# Mutations in a minibinder against an MmcQ family protein

Target, an MmcQ family protein from Bacillota: MFYNEIFDKNIFNSKLAIAYGFSKVGDYYILQSDIDVENFNVIVKIGKYSFEVNVIELPFNEEYILFNVSDSKGKFVSKIRRNVNELIEDIVKNCFTSLDYRKILLDYVKEKYGTIPEEPWEDNNHATIKTTNTKKWYGIFMSIPYKTLGLDKSGKIDVLNVKLNQELIENLIDKKHFFPAYHMNKKYWISIVLDSDVDLNLVKSLIDKSFKLVEKVKD

Starting binder: EELSEDDQDALDELMFSMYAALENGMNSGEFNIPEEEFEKMAKNPKAFREFVKEIQKLLAAFLASRR

Folding the sequences together gives this model.
């Protein structure tokens, strides 16, 4: 079963993985771990953007196929899935570095422009950034479901709306990281998905362009 | 006649604020303005300013009720 979405918000650290107990085999890092279920263990295989988990039944080392069936709901399968999830969480905690691009970008605008983010809805989700003189939004941070962007993927991702000129927006739209603005005028705003694959330097440059447009600063 | 740059920016902020308020539990379903209507409103400054006043009242009441 694959858990590749881990890479959306986390960077794998191979040195930490080896210290945790992973062995490098070719281009992969492999761990065989016991779980708190008698006669079962788990093989975790980590590669470039790949996180695979196989549940193995002992003593014949046969794959436990019911783990891979999304609709199987017996008490025993659920116990195995709970133990596997706990293992995955521990691996992510100890072998990966968590990405918080919202924090990185908020630190960037604070350092460069003195911007202090505001949360007018007090919902622990939305944060607005305003220009210094014109006091208008030049960015809005939020977390939204992938499905809201039309992606067939469960969970949520951080998104940043910025103001850009229309021609640049049209050239940037790729339905991967750059989407028509969520909840804003799509003529003047763009939505940027802040996953681990986004070009952070490009995002910073787009924030700068947004600031200049809204603050009415010439190049 | 199109909106001024300042009024367009205010409309864009208001549009997002309305949807954020809806997501946070402001009477969902009763506050349904299609994006197309926002575009039409951006081309009519008088209607825009009257709309902004009404929505600002609703948002202020919503935010006050949460405190």
């Amino acid at each position: 079963m694959f858990y590749n979405e881990i890479f959306d918000k986390n960077i794998f650290n191979s040195k930490l993985a080896i210290a945790y107990g992973f062995s490098k085999v070719g281009d992969y890092y492999i761990l065989q771990s016991d779980i708190d279920v008698e006669n079962f263990n788990v093989i975790v295989k980590i590669g470039k953007y790949s996180f695979e988990v196989n549940v193995i039944e002992l003593p014949f080392n046969e794959e436990y196929i019911l783990f891979n069936v999304s609709d199987s709901k017996g008490k025993f399968v659920s116990k195995i899935r709970r133990n596997v999830n706990e293992l995955i969480e521990d691996i992510v905690k100890n072998c990966f570095t968590s990405l918080d691009y919202r924090k990185i970008l908020l630190d960037y605008v604070k350092e460069k422009y003195g911007t202090i983010p505001e949360e007018p809805w007090e919902d622990n989700n939305h944060a607005t950034i305003k220009t210094t003189n014109t006091k208008k939004w030049y960015g809005i941070f939020m977390s939204i479901p992938y499905k809201t962007l039309g992606l067939d993927k469960s969970g949520k991702i951080d998104v940043l709306n910025v103001k850009l000129n229309q021609e640049l927006i049209e050239n940037l739209i790729d339905k991967k990281h750059f989407f028509p603005a969520y909840h804003m005028n799509k003529k003047y705003w763009i939505s940027i998905v802040l996953d681990s694959d986004v070009d952070l330097n490009l995002v910073k440059s787009l924030i700068d362009k947004s600031f200049k447009l809204v603050e009415k600063v010439k190049d | 006649e199109e909106l001024s740059e300042d009024d367009q920016d205010a409309l864009d902020e208001l549009m997002f604020s309305m949807y954020a308020a809806l997501e946070n539990g402001m009477n969902s379903g009763e506050f349904n303005i299609p994006e197309e209507e926002f575009e039409k409103m951006a081309k009519n400054p008088k209607a825009f300013r009257e709309f902004v006043k009404e929505i600002q009242k609703l948002l202020a009441a919503f935010l006050a009720s949460r405190r």

Every structure and outcome here is a computed prediction, and none is a laboratory measurement.

1. The mutation p.Tyr19Arg replaces a ring on binder helix 1 that rests against target His183. The modelled interaction is essentially unchanged, and the starting binder remains the parent sequence. Arg19 keeps that contact and adds a hydrogen bond to the His183 backbone, while binder Asn24 stops packing against target Asp123. Gain and loss may cancel.

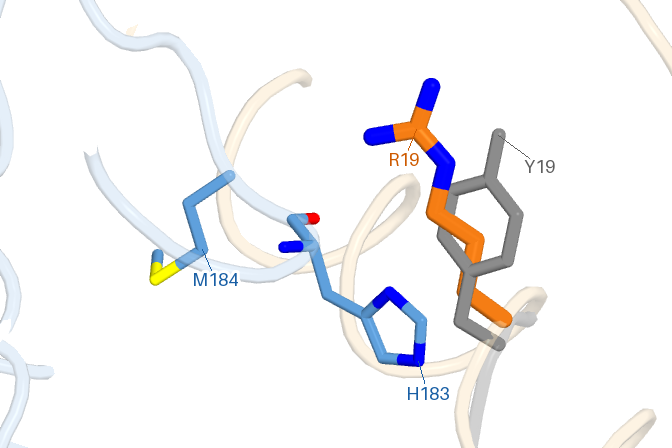
The p.Tyr19Arg site, with the old side chain gray, the new one orange, and target His183 and Met184 blue. Each close-up shows one of several predicted models, with close polar atoms joined by dashes; the discussion ignores those that don't recur across predictions.

2. This mutant pairs p.Ser17Met in helix 1 with p.Leu63Arg in helix 3. The serine only grazes target Trp121 and Trp137, while the leucine lies against Trp121. The pair is predicted to stabilize the complex and enters the parent sequence. Met17 reaches target Pro120, Trp121 and Trp137, and Arg63 meets Pro120 and Trp121. Binder Ala21 and Phe62 also settle against Trp121, although binder Phe16 leaves it and Asn24 loses its packing on target Asp123. Longer side chains probably cover this nonpolar patch better, but neither mutation is tested alone.

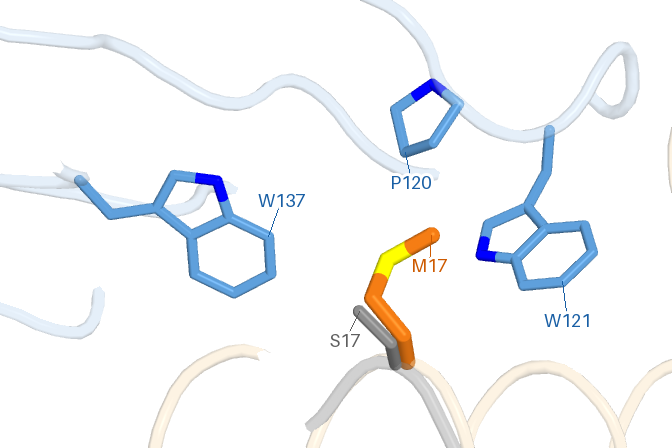
The p.Ser17Met site with target Pro120, Trp121 and Trp137.

3. In p.Asn24His, the outgoing helix 1 residue has only glancing contact with target Trp121, Asp123 and His126. The modelled interaction gets stronger, and the mutation is kept. His24 lies against Trp121 and hydrogen-bonds to Asp123, suggesting that a polar ring suits a site with both aromatic and acidic neighbors.

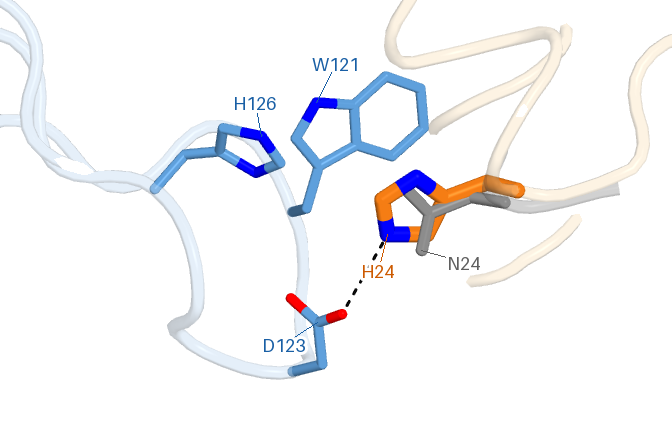
The p.Asn24His site with target Trp121, Asp123 and His126.

4. The mutation p.Phe62Ala removes a helix 3 ring that touches target Trp121. It is predicted to be severely damaging, so the parent sequence stands. The mutant cannot be placed reliably on the target. A methyl group probably cannot replace the ring's cover of Trp121, or any support it gives the binder's own helices.

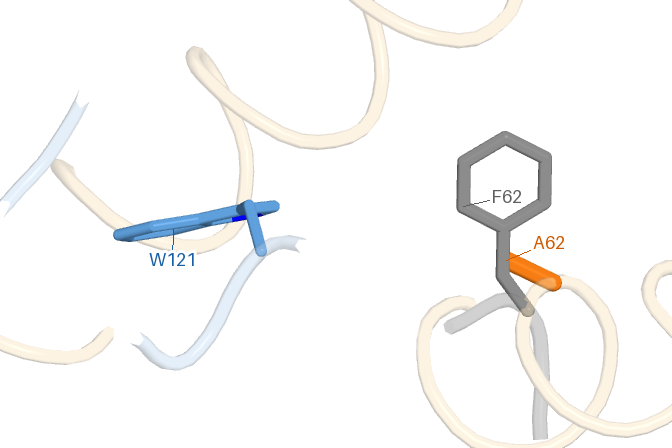
The p.Phe62Ala site with target Trp121.

5. Here p.Asp9Arg, p.Asp12Ala, p.Ala20Thr and p.Arg63Leu come together. Binder Asp9 forms salt bridges with target Lys136 and Lys163, and Asp12 touches target Asn185 and hydrogen-bonds to Trp189. Binder Ala20 and Arg63 contact target Trp121, the arginine also reaching Pro120. The set is computed to be highly unfavorable and is dropped. No dependable binding geometry emerges. A positive charge facing the lysines is a plausible cause, though the other mutations may contribute.

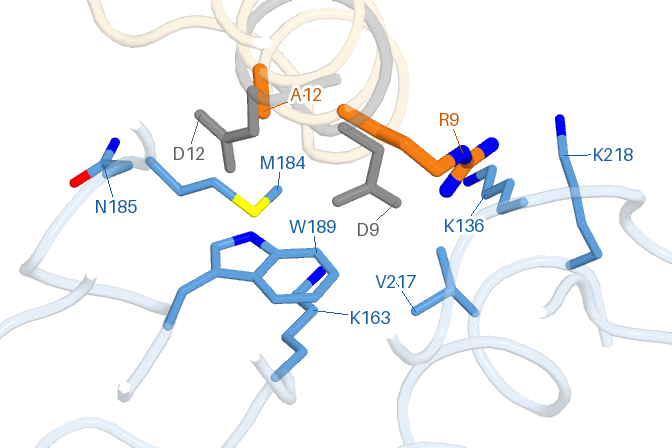
The mutations p.Asp12Ala and p.Asp9Arg, overlaid on the parent's pose, near target Lys136, Lys163, Asn185 and Trp189.

6. This mutant carries p.Asp12Ala, p.Phe16Asn, p.Tyr19Ala and p.Phe62Trp. Binder Phe16 sits in a pocket of target His126, Trp137, Ile140, Met142, His183 and Met184. Binder Asp12 meets target Asn185 and Trp189, Tyr19 meets His183, and Phe62 meets Trp121. The combination is expected to hurt badly and is not kept. Its position on the target is uncertain. A small polar amide would seem ill suited to the largely hydrophobic pocket, but its effect is not isolated.

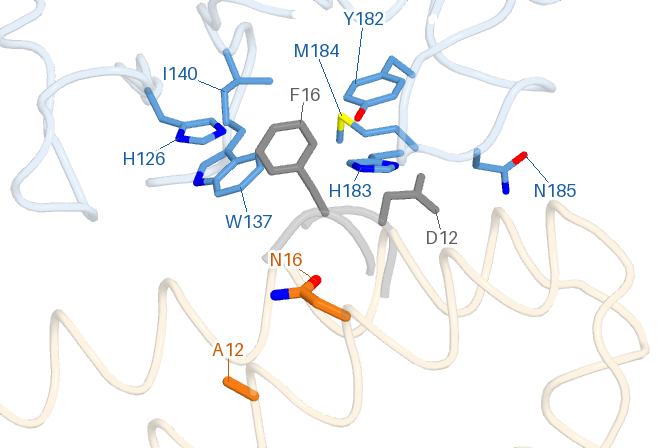
The mutations p.Phe16Asn and p.Asp12Ala, overlaid on the parent's pose, near target Trp137, Ile140, His183 and Asn185.

7. The mutations are p.Glu13Gln, p.His24Asn, p.Asn32Tyr and p.Ile55Gln. Binder Glu13 lies along target Trp137 and hydrogen-bonds to its backbone, while His24 engages target Trp121 and Asp123. Binder Asn32, in a loop, and Ile55, in helix 3, make no lasting target contact. The modelled interaction gets much weaker, leaving the parent sequence in place. No clear arrangement is predicted. Losing the glutamate's charge or the histidine's ring could matter, as could a polar residue at 55 disturbing the fold.

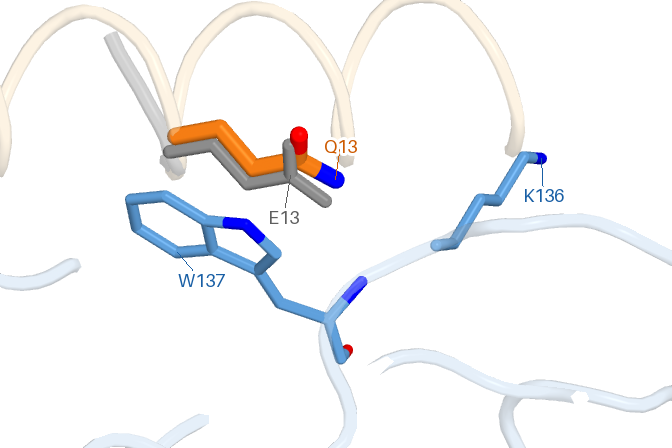
The p.Glu13Gln site with target Lys136 and Trp137.

8. Together, p.Asp9Gln, p.Glu13Trp and p.Phe62Tyr replace the binder's partners for, respectively, the target Lys136 and Lys163 pair, Trp137 and Trp121. They are predicted to destabilize the complex greatly and are discarded. The mutant has no trustworthy placement. Losing both carboxylates probably spoils the charge match with the lysines, although the added bulk or hydroxyl may also interfere.

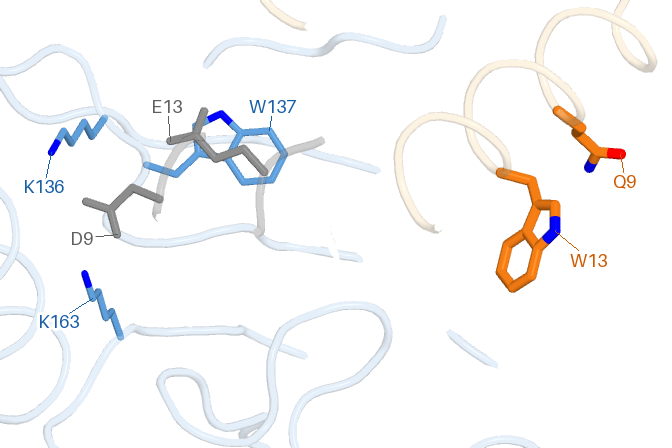
The mutations p.Glu13Trp and p.Asp9Gln, overlaid on the parent's pose, near target Lys136, Trp137 and Lys163.

9. This mutant combines p.Glu1Ser at the N terminus, p.Tyr19Asn in helix 1 and p.Ala42Leu in helix 2. Only the tyrosine touches the target consistently, at His183. The set is computed to be favorable and joins the parent sequence. Asn19 contacts His183 and hydrogen-bonds to its backbone, while Ser1 and Leu42 stay off the interface. Binder Asp12 gains a hydrogen bond to target Asn185, and binder Glu23 now packs against His183. A compact residue at 19 may seat the helix better. The backbone bond alone is an unlikely explanation, since Arg19 also makes it.

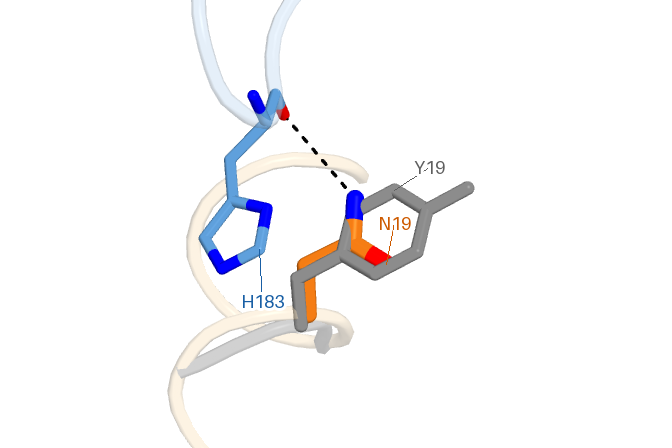
The p.Tyr19Asn site with target His183.

10. With p.Glu13Trp and p.Arg67Leu, the binder exchanges the glutamate bonded to the target Trp137 backbone and a terminal arginine with no regular partner. The pair is predicted to be very damaging and is left behind. No reliable complex results. Position 13 is the likelier cause, because tryptophan is bulky and cannot accept a hydrogen bond as a carboxylate does.

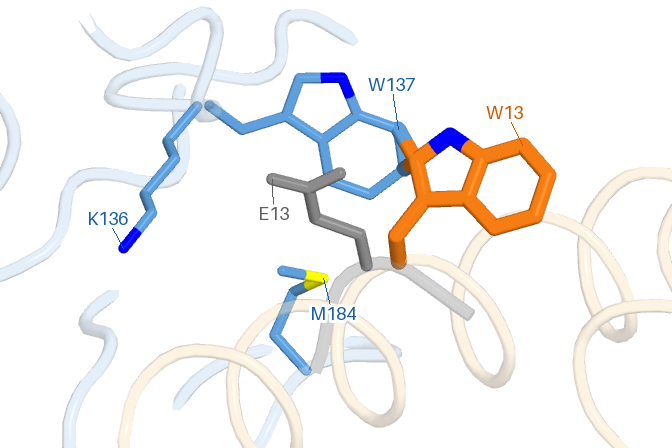
The p.Glu13Trp site with target Lys136, Trp137 and Met184.

11. Next come p.Asp12Glu, p.Ala20Arg and p.Arg67Ala. Binder Asp12 hydrogen-bonds to target Asn185 and Trp189, Ala20 touches target Trp121, and Arg67 has no persistent contact. The modelled interaction gets far weaker, and the parent sequence is retained. The binding geometry is unresolved. The longer acid may overshoot its partners, or arginine may put a charge where nonpolar contact fits better.

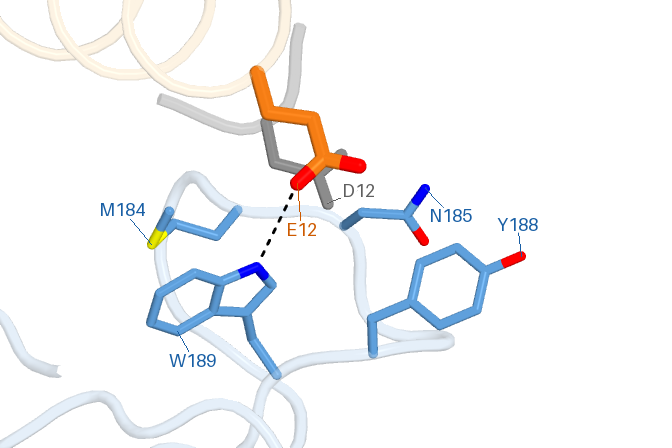
The p.Asp12Glu site with target Met184, Asn185, Tyr188 and Trp189.

12. The mutations p.Glu13Asp and p.Glu23Arg alter helix 1 acids, the first bonded to the target Trp137 backbone and the second to target Tyr182 and His183. They are expected to hurt substantially and are not adopted. The mutant finds no convincing position. Aspartate may be too short to reach the backbone, and arginine replaces a hydrogen-bond acceptor with a donor. Either could be responsible.

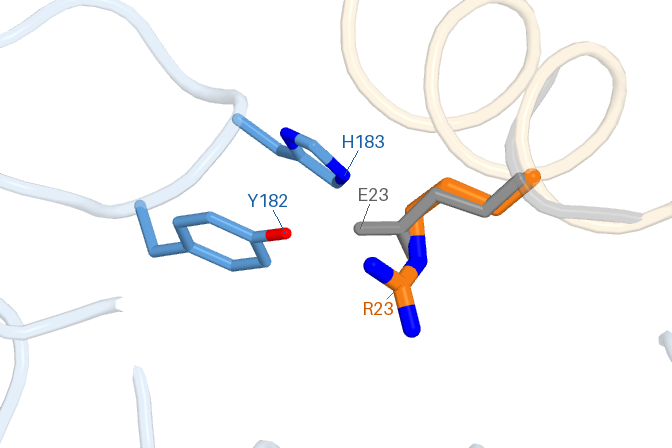
The mutation p.Glu23Arg, overlaid on the parent's pose, near target Tyr182 and His183.

13. The mutation p.Glu39Arg reverses a helix 2 charge outside the interface. It is predicted to be neutral and is not carried forward. Arg39 also has no steady target partner. A salt bridge appears between binder Asp6 and target Lys216, without evident benefit.

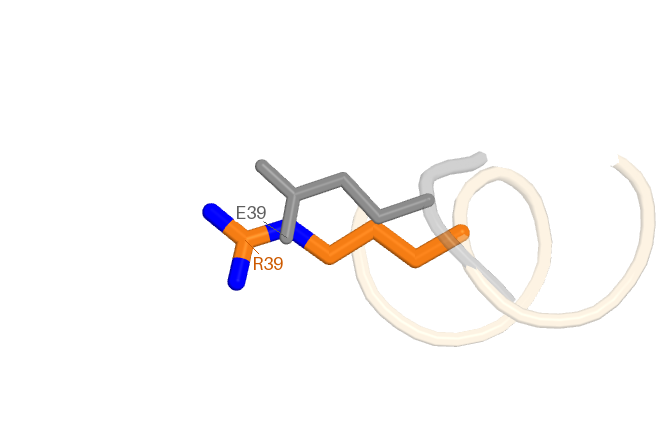
The p.Glu39Arg site, with no target residue near enough to draw.

14. This mutant brings together p.Glu5Asp, p.Ala20Leu, p.Glu23Asp and p.Glu54Arg. Binder Glu5 brushes target Lys136, Ala20 touches Trp121, and Glu23 hydrogen-bonds to target Tyr182 and His183. Binder Glu54, in helix 3, is off the interface. The set is predicted to be advantageous and becomes part of the parent sequence. Leu20 spans target Trp121 and His126, while Asp23 holds His183 but gives up Tyr182. Asp5 and Arg54 add no contacts. Binder His24 gains packing against target Asp123, and binder Arg66 leaves Trp121. Fuller coverage of the rings by leucine is a reasonable explanation, though it is not tested separately.

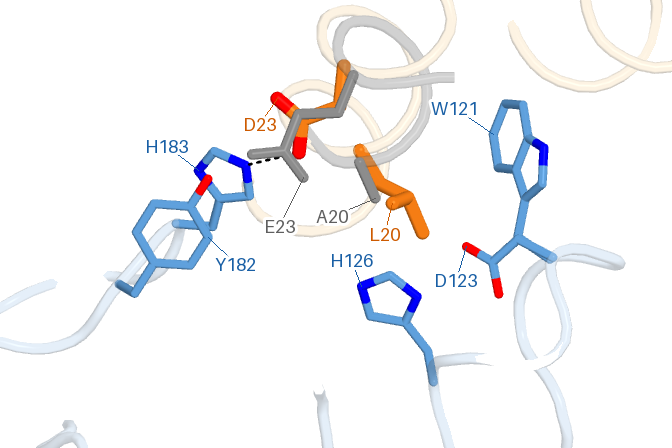
The p.Ala20Leu and p.Glu23Asp sites with target Trp121, Asp123, His126, Tyr182 and His183.

15. In p.Met41Ile, the original helix 2 residue has no sustained target contact. The mutation is predicted to be tolerated without gain, so the parent sequence keeps methionine. Ile41 likewise stays clear of the target, and the fold presumably accepts either hydrophobic side chain.

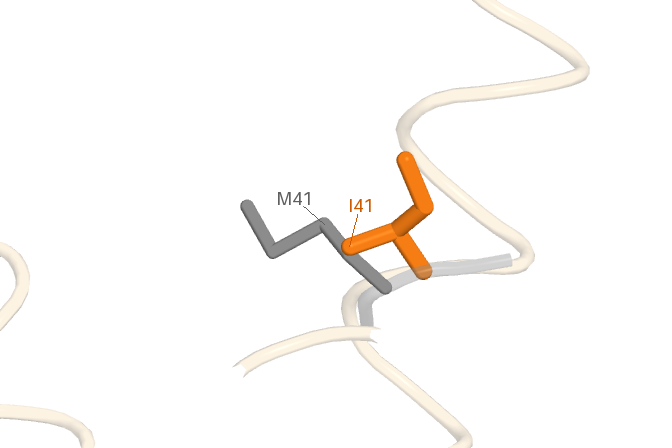
The p.Met41Ile site, with no target residue in drawing range.

16. The mutations p.Phe16Leu and p.Arg63Glu replace the binder's pocket-filling ring and an arginine that touches target Trp121 and now hydrogen-bonds to the Pro120 backbone. They are computed to be strongly unfavorable and are set aside. Leu16 stays in the pocket but misses target His126. Glu63 still touches Trp121 but loses the backbone bond, and binder His24 no longer packs against target Asp123. Poorer pocket filling and glutamate's inability to donate a hydrogen bond may both contribute.

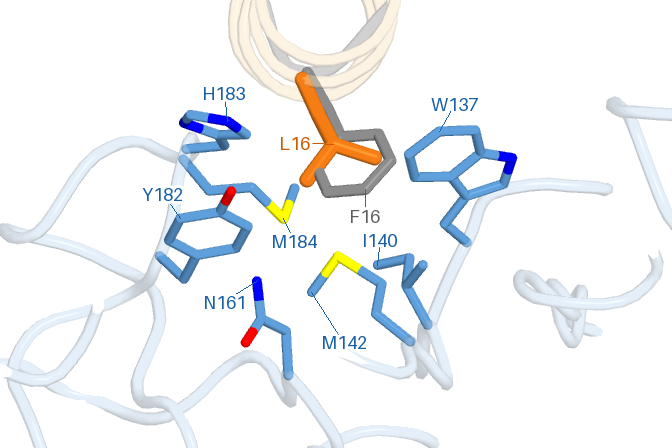
The p.Phe16Leu site with target Trp137, Ile140, Met142, His183 and Met184.

17. The mutation p.Ile33Val trims a binder loop residue with no regular target contact. The modelled interaction stays about the same, and the parent sequence is unchanged. Val33 gains no partner, so the missing carbon probably matters little.

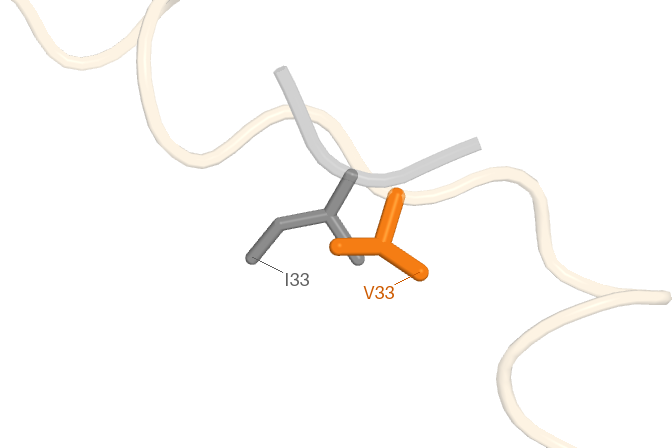
The p.Ile33Val site, with no target residue close enough to show.

The best design overall is mutant 14, predicted to form a far more favorable complex than the starting binder. It carries p.Glu1Ser, p.Glu5Asp, p.Ser17Met, p.Tyr19Asn, p.Ala20Leu, p.Glu23Asp, p.Asn24His, p.Ala42Leu, p.Glu54Arg and p.Leu63Arg.

Final binder: SELSDDDQDALDELMFMMNLALDHGMNSGEFNIPEEEFEKMLKNPKAFREFVKRIQKLLAAFRASRR

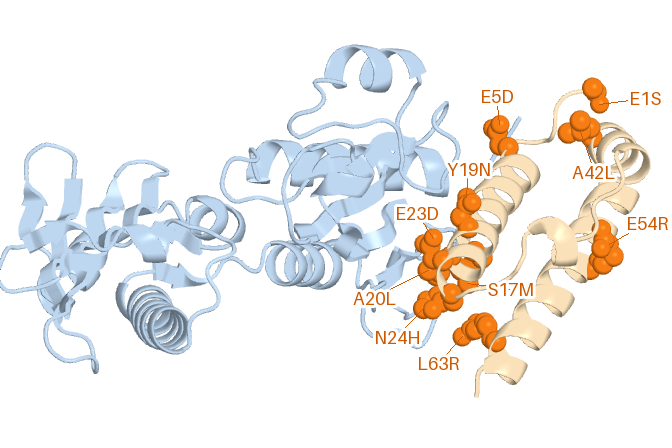
The whole final complex, with the target pale blue, the binder pale orange, and side chains that differ from the start as orange spheres.

The predictions favor a binder whose helix 1 carries most of the interface, with helix 3 helping to surround target Trp121. Around that tryptophan they favor nonpolar side chains at binder positions 17, 20 and 21, phenylalanine at 62, a histidine at 24 that also bonds to target Asp123, and an arginine at 63 that reaches the target Pro120 backbone. Of these, only His24 and Phe62 are supported by single mutations.

Elsewhere, the favored binder fills the hydrophobic pocket with Phe16 and offers target His183 short polar residues at 19 and 23. It also keeps an acidic stretch: Asp6 and Asp9 for target Lys136, Asp9 also for Lys163, Asp12 for target Asn185 and Trp189, and Glu13 for the target Trp137 backbone.

The predictions argue against removing the ring at binder position 62 or altering positions 9, 12, 13 and 16. Every mutant changing one of those four is computed to be far worse, even with conservative substitutions, although each carries other mutations too. Single mutations away from the interface, at 33, 39 and 41, are expected to make little difference.